The target was the FKBP-type domain of bovine FKBP2, a peptidyl-prolyl cis-trans isomerase. Its sequence was: GDVLHMHYTGKLEDGTEFDSSLPQNQPFVFSLGTGQVIKGWDQGLLGMCEGEKRKLVIPSELGYGERGAPPKIPGGATLVFEVELLKIE

The site was an aromatic pocket bordered by loops, and the binder was an antibody Fv that began as: VH: QVQLVQSGAEVKKPGSSVKVSCKASGGTFTQYLISWVRQAPGQGLEYLGEVDPSDGKINYNKKFKGRVTITADKSTSTAYMELSSLRSEDTAVYYCAREPLGYVLVDVEQMYWGQGTMVTVSS VL: DVVMTQSPLSLPVTLGQPASISCRSSQSVVNSDGDNDLNWFQQRPGQSPRRLIYKAPNRVSGVPDRFSGSGSGTDFTLKISRVEAEDVGVYYCMQDLQFPYTFGQGTKLEIK

Backbone model:
């Protein structure tokens, strides 16, 4: 339920970047554990401290599943996020 | 669930202004781009502008530049569109819509529309 | 501005039969990633628009598979494999490559 301010970069397993908050230097702000983000984020960000950087390797079951989110994320894709927690509210 | 609820219908005189509100619920307000689109009676759809509530960046359709002001209030999860110097040609249903800004959200391909606000400009 | 031209503008269809709507843009709507920034919307009578296809040909989750998009570049088609009564409404293509994003004139689908 905490509100987190994050920077992230998301890539497919082959290194292809599909999204990042860094080019606009705008933190991504959301409520943890509320189902707004993919399950891999709601689970993988538990226990993060302010200033912490973490690498998340998210299997498709905790990401976008067999359907994916085409065209950028194919079905069955494993997602690799590098995240930095900037602030907890 | 993501919902957008707009303010009620308005009847305005030429030369006045109208301000339409769009209250968002569901999801984090700053993670959705908010757009304004209008539809004159019996006509198609026309894009007015958009705001990214996270940084306040706005794009206006140049056709309406100078008459359209778009704002977003994070504290109330409400976006506003104000159209000034109203003319009879501005009679239309005004819609707000929003779509996810990032590939971390579960609903990345969705677009959510408000119910529309009828604005009638008559003398 | 990118001009979007739809045909036909009026499309009477017998229930259960296929329907096809064409959309042509005045310039390519392919983005730098090679994806089509082309969308299809449905507006049922008295309702707000609803997105059916995004970055053609991708179907939005929850949209019936009888709806399909095809095409690339400047020429796009929306097909309904078997028209049902609930499909009555106006269909719009929209490009979102270049701001302001622009819609076609709309195609009114009716059951004859």
């Amino acid at each position: 339920g905490d509100v987190l301010h994050m920077h992230y970069t998301g890539k497919l397993e082959d290194g292809t970047e599909f999204d990042s908050s860094l080019p606009q230097n705008q933190p991504f702000v959301f409520s943890l554990g509320t189902g707004q983000v993919i399950k891999g984020w709601d689970q993988g960000l538990l226990g993060m401290c302010e200033g912490e950087k973490r690498k998340l390797v998210i299997p498709s079951e905790l990401g976008y599943g067999e359907r994916g989110a085409p065209p950028k994320i194919p079905g069955g894709a494993t997602l690799v996020f590098e995240v930095e927690l900037l602030k907890i509210e | 669930q993501v919902q957008l609820v707009q303010s009620g219908a308005e009847v305005k005189k030429p030369g006045s202004s109208v301000k339409v509100s769009c209250k968002a619920s569901g999801g984090t307000f700053t993670q959705y781009l908010i757009s304004w689109v209008r539809q004159a009676p019996g006509q198609g759809l026309e894009y007015l502008g958009e705001v990214d509530p996270s940084d306040g960046k706005i794009n206006y359709n140049k056709k309406f530049k100078g008459r359209v002001t778009i704002t977003a209030d994070k504290s109330t999860s409400t976006a506003y569109m104000e159209l000034s110097s109203l003319r009879s040609e501005d009679t239309a249903v005004y819609y707000c819509a929003r779509e996810p800004l990032g590939y971390v959200l579960v609903d990345v391909e969705q677009m959510y529309w408000g119910q529309g606000t009828m604005v009638t400009v008559s003398s | 501005d990118v001009v979007m031209t739809q045909s036909p503008l009026s499309l009477p269809v017998t229930l259960g039969q296929p329907a096809s709507i064409s959309c042509r843009s005045s310039q390519s709507v392919v983005n730098s990633d090679g994806d089509n920034d082309l969308n299809w919307f449905q507006q049922r009578p008295g309702q707000s628009p609803r997105r059916l296809i995004y970055k053609a040909p991708n179907r939005v989750s929850g949209v019936p598979d009888r709806f399909s998009g095809s095409g690339s570049g400047t020429d796009f088609t929306l097909k309904i494999s078997r028209v049902e009564a609930e499909d009555v409404g106006v269909y719009y293509c929209m490009q979102d490559l270049q701001f302001p994003y622009t819609f076609g004139q709309g195609t009114k689908l009716e059951i004859k």

Tyr8, Phe28, Trp41 and Phe81 lined the pocket, flanked by the Gly35–Ile38 and Arg67–Ile73 loops. Target residues carry no prefix, whereas H: and L: mark the binder's heavy and light chains, each numbered sequentially. All structures and binding outcomes were computed, not measured.

## Variant 1

H:Q31L + H:V104I altered two loops. H:Gln31 had touched Phe28 and hydrogen-bonded to the Val29 backbone, while H:Val104 of CDR-H3 occupied the pocket. The variant was predicted to leave the binder less able to bind. H:Leu31 lost the Val29 bond, and H:Ile104 reached Val37 but lost a backbone bond to Tyr64. Either swap could have been responsible.

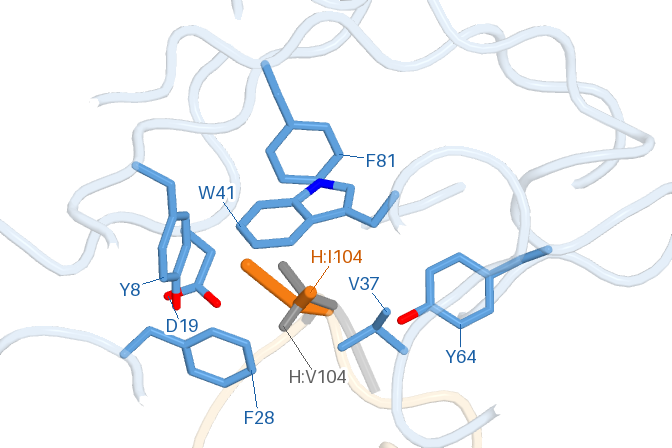
H:V104I among Tyr8, Phe28, Trp41 and Phe81, with the old side chain gray, the new one orange and target residues blue. In every panel, a dashed line is a polar contact in that particular model; the text counts only contacts that most of the models share.

## Variant 2

H:T28M + H:L105Q replaced a threonine contacting Phe30 and Gln36 and a leucine lying against Phe28. According to the prediction, binding was no different from the running best. H:Met28 traded a hydrogen bond to Gln36 for packing, while H:Gln105 preserved the leucine's contacts, suggesting that this position could accept some polarity.

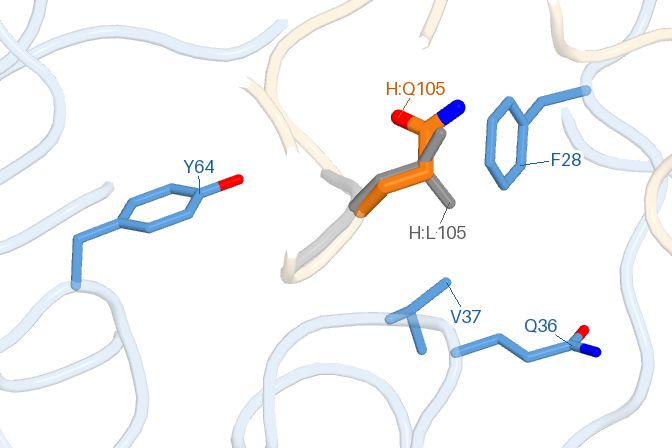
H:L105Q beside Phe28 and Tyr64.

## Variant 3

H:V106H replaced a valine resting on Gln36 and Val37. The modelled interface became neither stronger nor weaker. Histidine kept the main-chain bond to Gln36 and added hydrogen bonds to the Gly35 and Gln36 backbone, perhaps offsetting the lost packing.

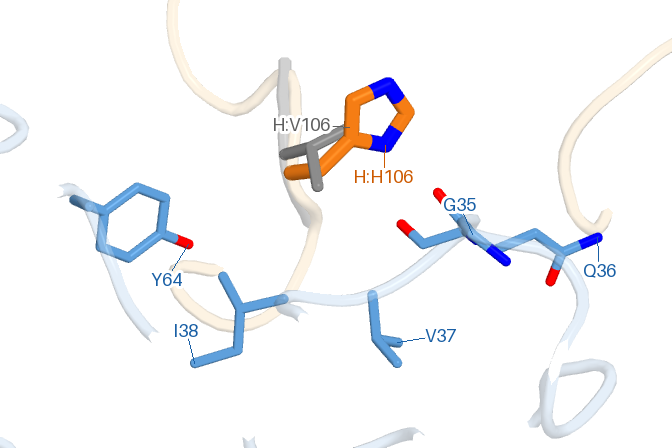
H:V106H beside Gly35, Gln36 and Val37.

## Variant 4

H:T30N changed a CDR-H1 residue that only grazed Val29. The computed verdict was better binding, and the variant became the running best. Asparagine was equally peripheral, so its contacts did not explain the gain. The effect may have been indirect, as H:Thr28 now met Val29 and H:Val108 met Tyr64, although H:Gln31 lost its Val29 bond.

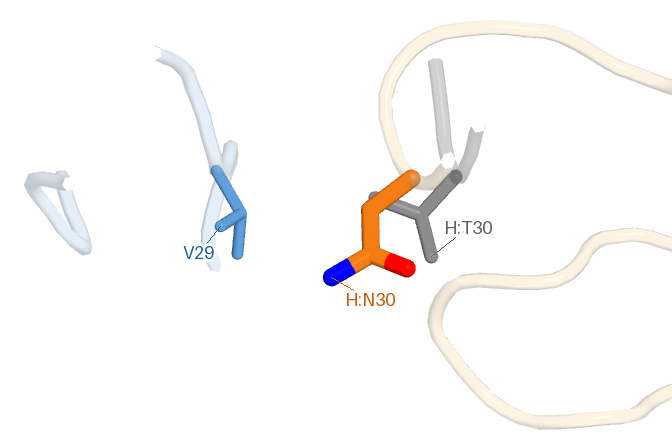
H:T30N near Val29.

## Variant 5

H:D55N + H:L105I replaced a CDR-H2 aspartate, then without a stable partner, and the leucine on Phe28. Predicted binding strength shrank sharply. H:Asn55 touched Gln26 and H:Ile105 retained Phe28, but H:Val104 lost its Tyr64 bond and H:Val106 its packing against Gln36 and Ile38. Isoleucine branches close to the backbone and may have disturbed these neighbours.

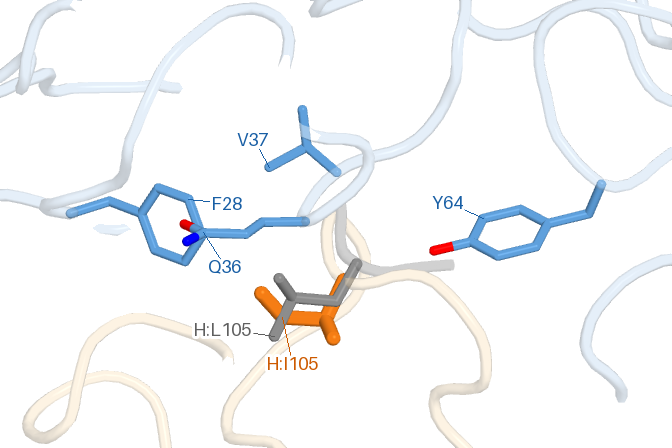
H:L105I beside Phe28, Gln36 and Tyr64.

## Variant 6

H:S54G + H:G102S changed a CDR-H2 serine lacking any lasting contact and a CDR-H3 glycine just within reach of Tyr8 and Asp19. The pair appeared to improve predicted binding slightly and was carried forward. H:Ser102 hydrogen-bonded to Tyr8 and Asp19 and met Phe28, whereas H:Gly54 merely brushed Gln26, and H:Val104 lost its Tyr64 bond. A small hydroxyl plausibly suited the pocket's polar edge, though neither swap was tested alone.

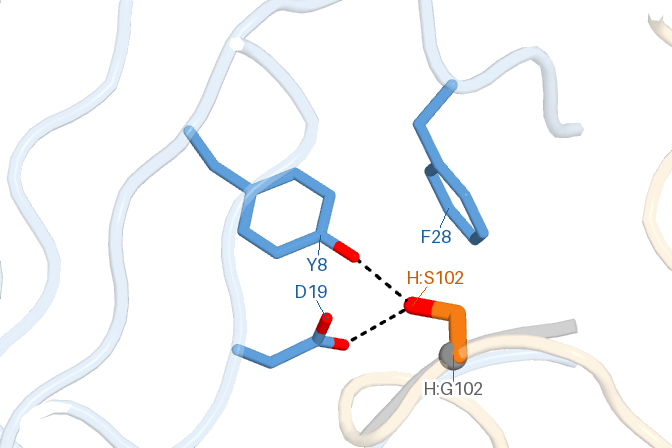
H:G102S beside Tyr8, Asp19 and Phe28.

## Variant 7

H:V106F + H:E109K replaced the valine along Gln36–Ile38 and a glutamate salt-bridged to Arg67. The binder was expected to be less able to bind. H:Phe106 lacked the Ile38 contact, H:Lys109 scarcely reached Pro70, and L:Arg59 lay close to Arg67. Repulsion among positive charges was a plausible cause, as was the bulk of the ring.

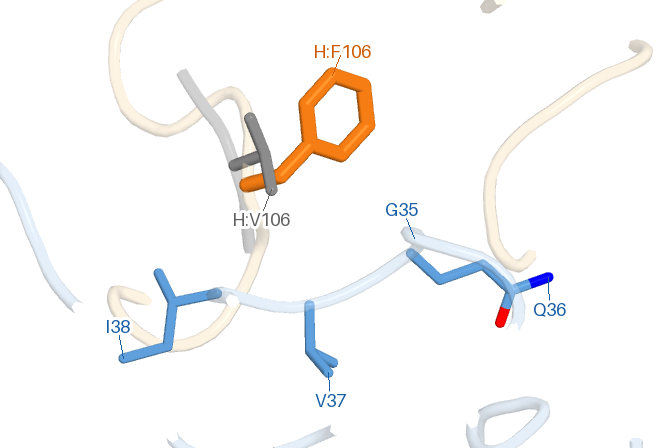
H:V106F beside Gln36, Val37 and Ile38.

## Variant 8

H:D55N alone neutralized an aspartate that now rested against Gln26. In the prediction, the variant bound much like the running best. Asparagine added a hydrogen bond to Gln26, probably worth little where water could compete for it.

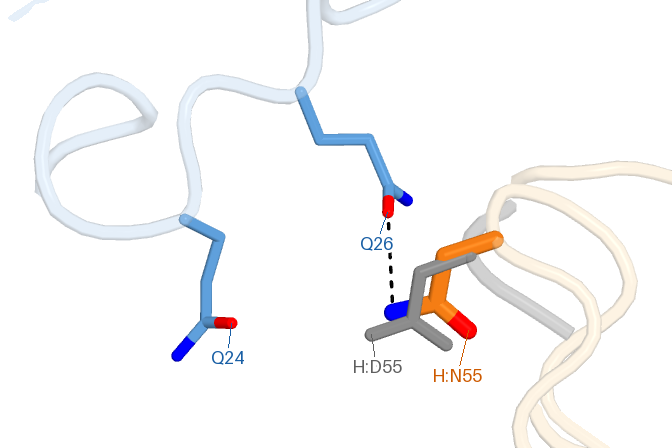
H:D55N near Gln24 and Gln26.

## Variant 9

L:Y54G removed a framework tyrosine that lay against Pro70 and hydrogen-bonded to its backbone. The predicted interface became far weaker. The binder could no longer be placed reliably, so new contacts could not be read. Aromatic rings pack well against proline, and this one probably anchored the light chain.

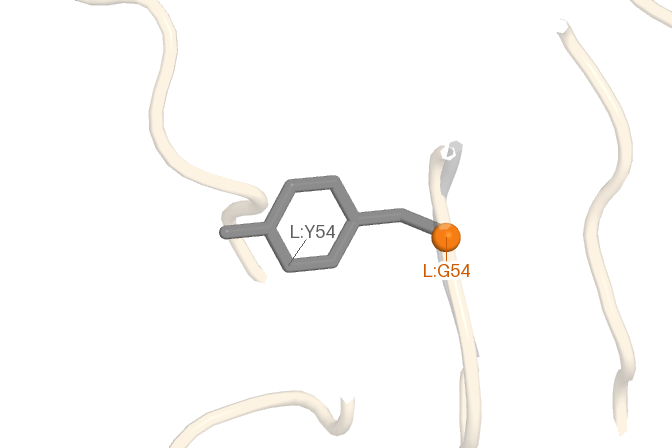
L:Y54G, with the old binder superimposed on the new pose and no target residue near enough to draw.

## Variant 10

H:Q31N shortened a side chain that by then touched only Phe28. The prediction was for better binding, and the swap joined the running best. H:Asn31 kept Phe28 and restored the hydrogen bond to the Val29 backbone, suggesting that the shorter amide better matched the distance to this strand.

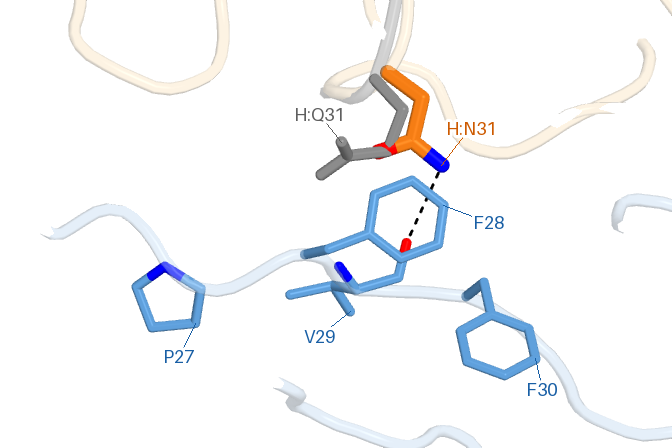
H:Q31N beside Phe28 and Val29.

## Variant 11

H:L105I alone changed the leucine that contacted Phe28 and, through its backbone, Tyr64. Computed binding strength fell. Isoleucine kept both contacts, but the H:Glu109 bridge to Arg67 disappeared and L:Arg59 lay near that arginine. Branching at the β-carbon may have shifted the loop.

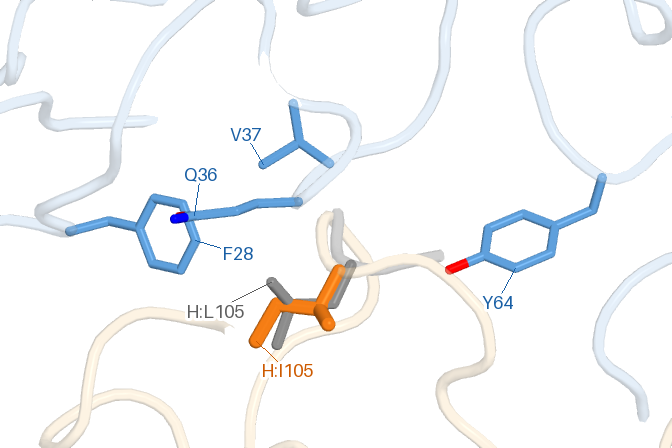
H:L105I near Phe28 and Tyr64.

## Variant 12

H:V104L enlarged the residue seated among Tyr8, Phe28, Trp41 and Phe81. The swap appeared to impair modelled binding severely. Leucine touched the same residues and kept the backbone bond to Ile38, while H:Val108 lost Tyr64. The contacts hardly explained so large a penalty, but the pocket may have had room for nothing larger than valine.

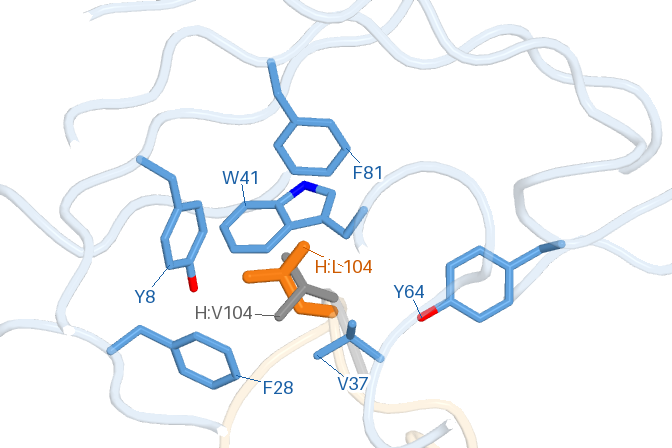
H:V104L among Tyr8, Phe28, Trp41 and Phe81.

## Variant 13

L:S61D replaced a CDR-L2 serine at the fringe of Arg67. The binder was predicted to remain just as able to bind. Aspartate formed a salt bridge with Arg67, whose benefit may have been cancelled by the cost of shedding water.

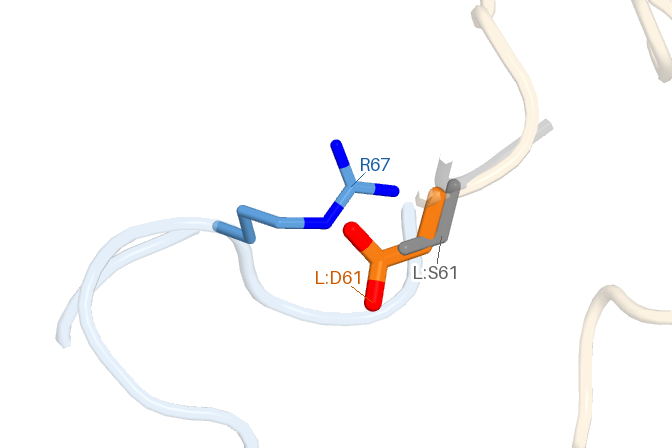
L:S61D beside Arg67.

## Variant 14

H:D55N recurred on the updated running best, where the aspartate hardly reached Gln26. According to the prediction, binding was about the same. Asparagine again hydrogen-bonded to Gln26, reinforcing the inference that this contact mattered little.

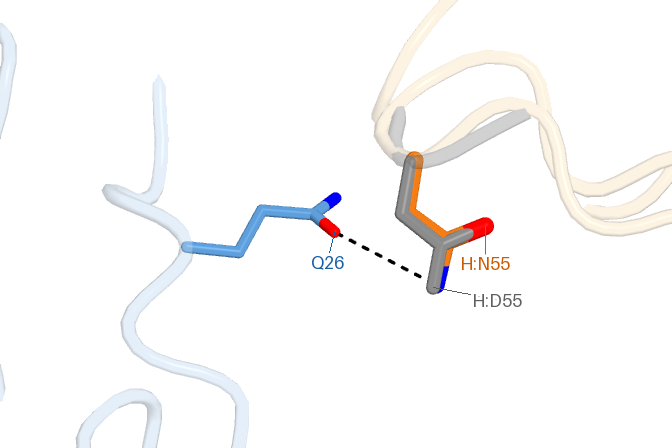
H:D55N beside Gln26.

## Variant 15

H:L105I + L:N58F changed the leucine on Phe28 and a CDR-L2 asparagine on Pro70. The computed interface became neither stronger nor weaker. H:Ile105 kept the leucine's contacts, while L:Phe58 covered both Pro70 and Pro71. Because H:L105I alone had been unfavorable, the added ring may have compensated for it.

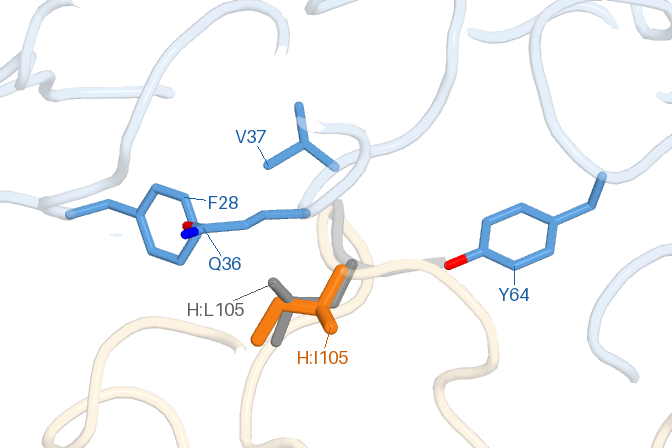
H:L105I with Phe28, Val37 and Tyr64.

## Variant 16

H:T28V put a methyl in place of the hydroxyl of a threonine hydrogen-bonded to Gln36. The computed verdict was probably worse binding. Valine lay against Val29 and Phe30 without that bond, and the H:Glu109 salt bridge was also lost. Contact with Gln36 may have mattered, since the tolerated methionine of variant 2 had retained it.

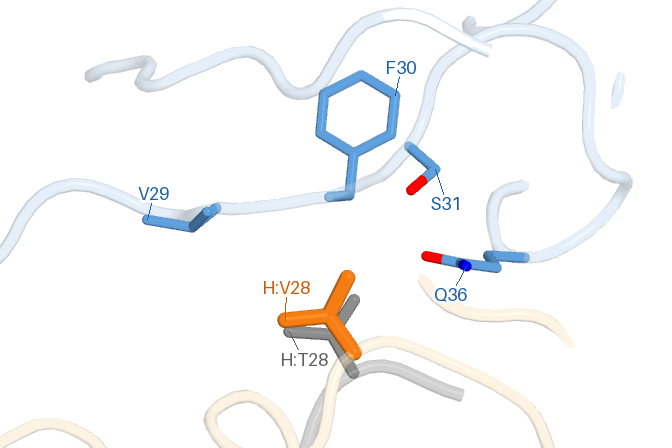
H:T28V near Val29, Phe30 and Gln36.

## Variant 17

H:V106I + L:D35M replaced the valine on Gln36 and Val37 and a CDR-L1 aspartate on Pro71. Predicted binding strength declined. H:Ile106 exchanged Val37 for Ile38, L:Met35 added Lys72, and H:Tyr103 lost Ala69. A shift in CDR-H3 or the loss of negative charge near Lys72 could have been responsible.

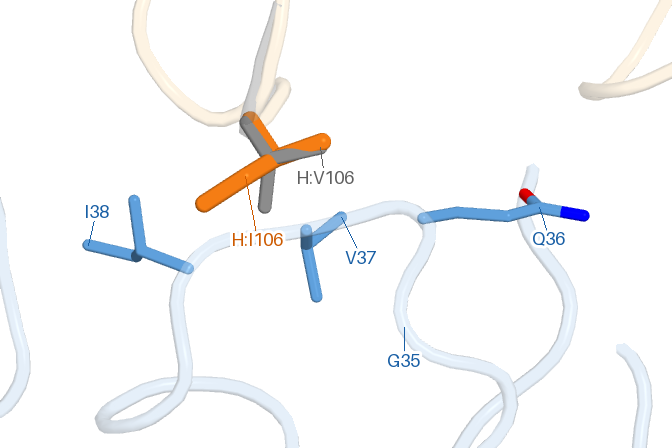
H:V106I beside Gln36, Val37 and Ile38.

## Variant 18

H:E109Y removed the glutamate paired with Arg67. It appeared to have no appreciable effect on predicted binding. Tyrosine settled against Pro71, suggesting that ring packing could substitute for the salt bridge.

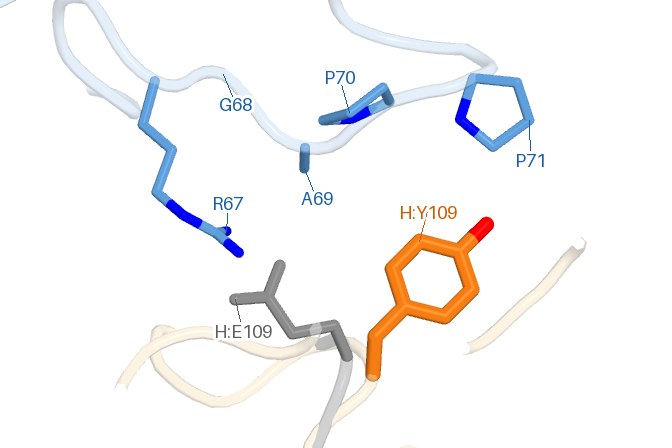
H:E109Y near Arg67, Pro70 and Pro71.

## Variant 19

H:L105V shortened the leucine against Phe28. The variant was expected to leave the binder less able to bind. Valine retained Phe28 and the backbone bond to Tyr64, but H:Val106 lost its packing against Gln36. As with isoleucine, β-branching was the likely liability.

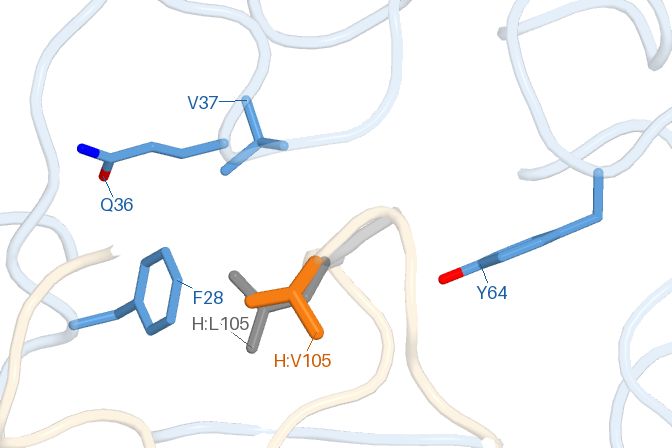
H:L105V beside Phe28, Gln36 and Tyr64.

## The final design and the target's preferences

The best design overall was variant 10, carrying H:T30N + H:Q31N + H:S54G + H:G102S. Its interface was modelled with confidence, and it was predicted to bind far better than the start. Its sequence was: VH: QVQLVQSGAEVKKPGSSVKVSCKASGGTFNNYLISWVRQAPGQGLEYLGEVDPGDGKINYNKKFKGRVTITADKSTSTAYMELSSLRSEDTAVYYCAREPLSYVLVDVEQMYWGQGTMVTVSS VL: DVVMTQSPLSLPVTLGQPASISCRSSQSVVNSDGDNDLNWFQQRPGQSPRRLIYKAPNRVSGVPDRFSGSGSGTDFTLKISRVEAEDVGVYYCMQDLQFPYTFGQGTKLEIK

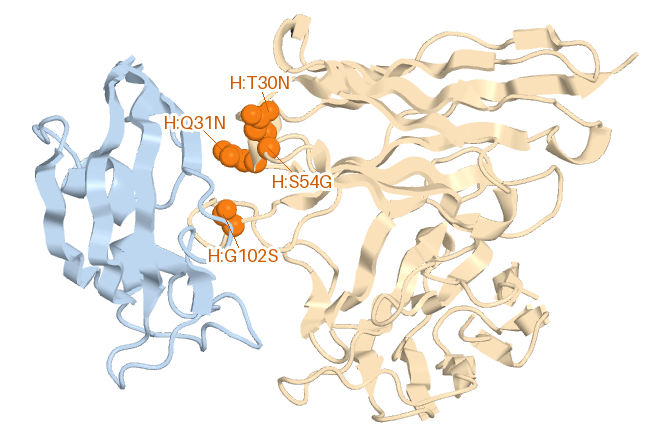
The final complex, with the target pale blue, the binder pale orange and side chains differing from the start as orange spheres.

The predictions favored an interface centred on CDR-H3, with valine at H:104 in the aromatic pocket and leucine at H:105 against Phe28. H:Tyr103, never varied, spanned Phe18, Asp19 and the Arg67–Ile73 loop, while H:106 accepted valine or histidine. Small polar residues were preferred nearby: asparagine at H:30 and H:31, probably threonine over valine at H:28, and serine at H:102 in company with glycine at H:54. On the light chain, the predictions favored keeping L:Tyr54 against Pro70.

They disfavored enlarging H:Val104, β-branching at H:105 and removing the L:Tyr54 side chain. Larger hydrophobic residues at H:106, lysine at H:109 and methionine at L:35 were suspect, though tested only in pairs. Extra polar bonds to Gln26 or Arg67 brought no predicted gain, suggesting that fit in and around the pocket mattered more than added contacts at its margins.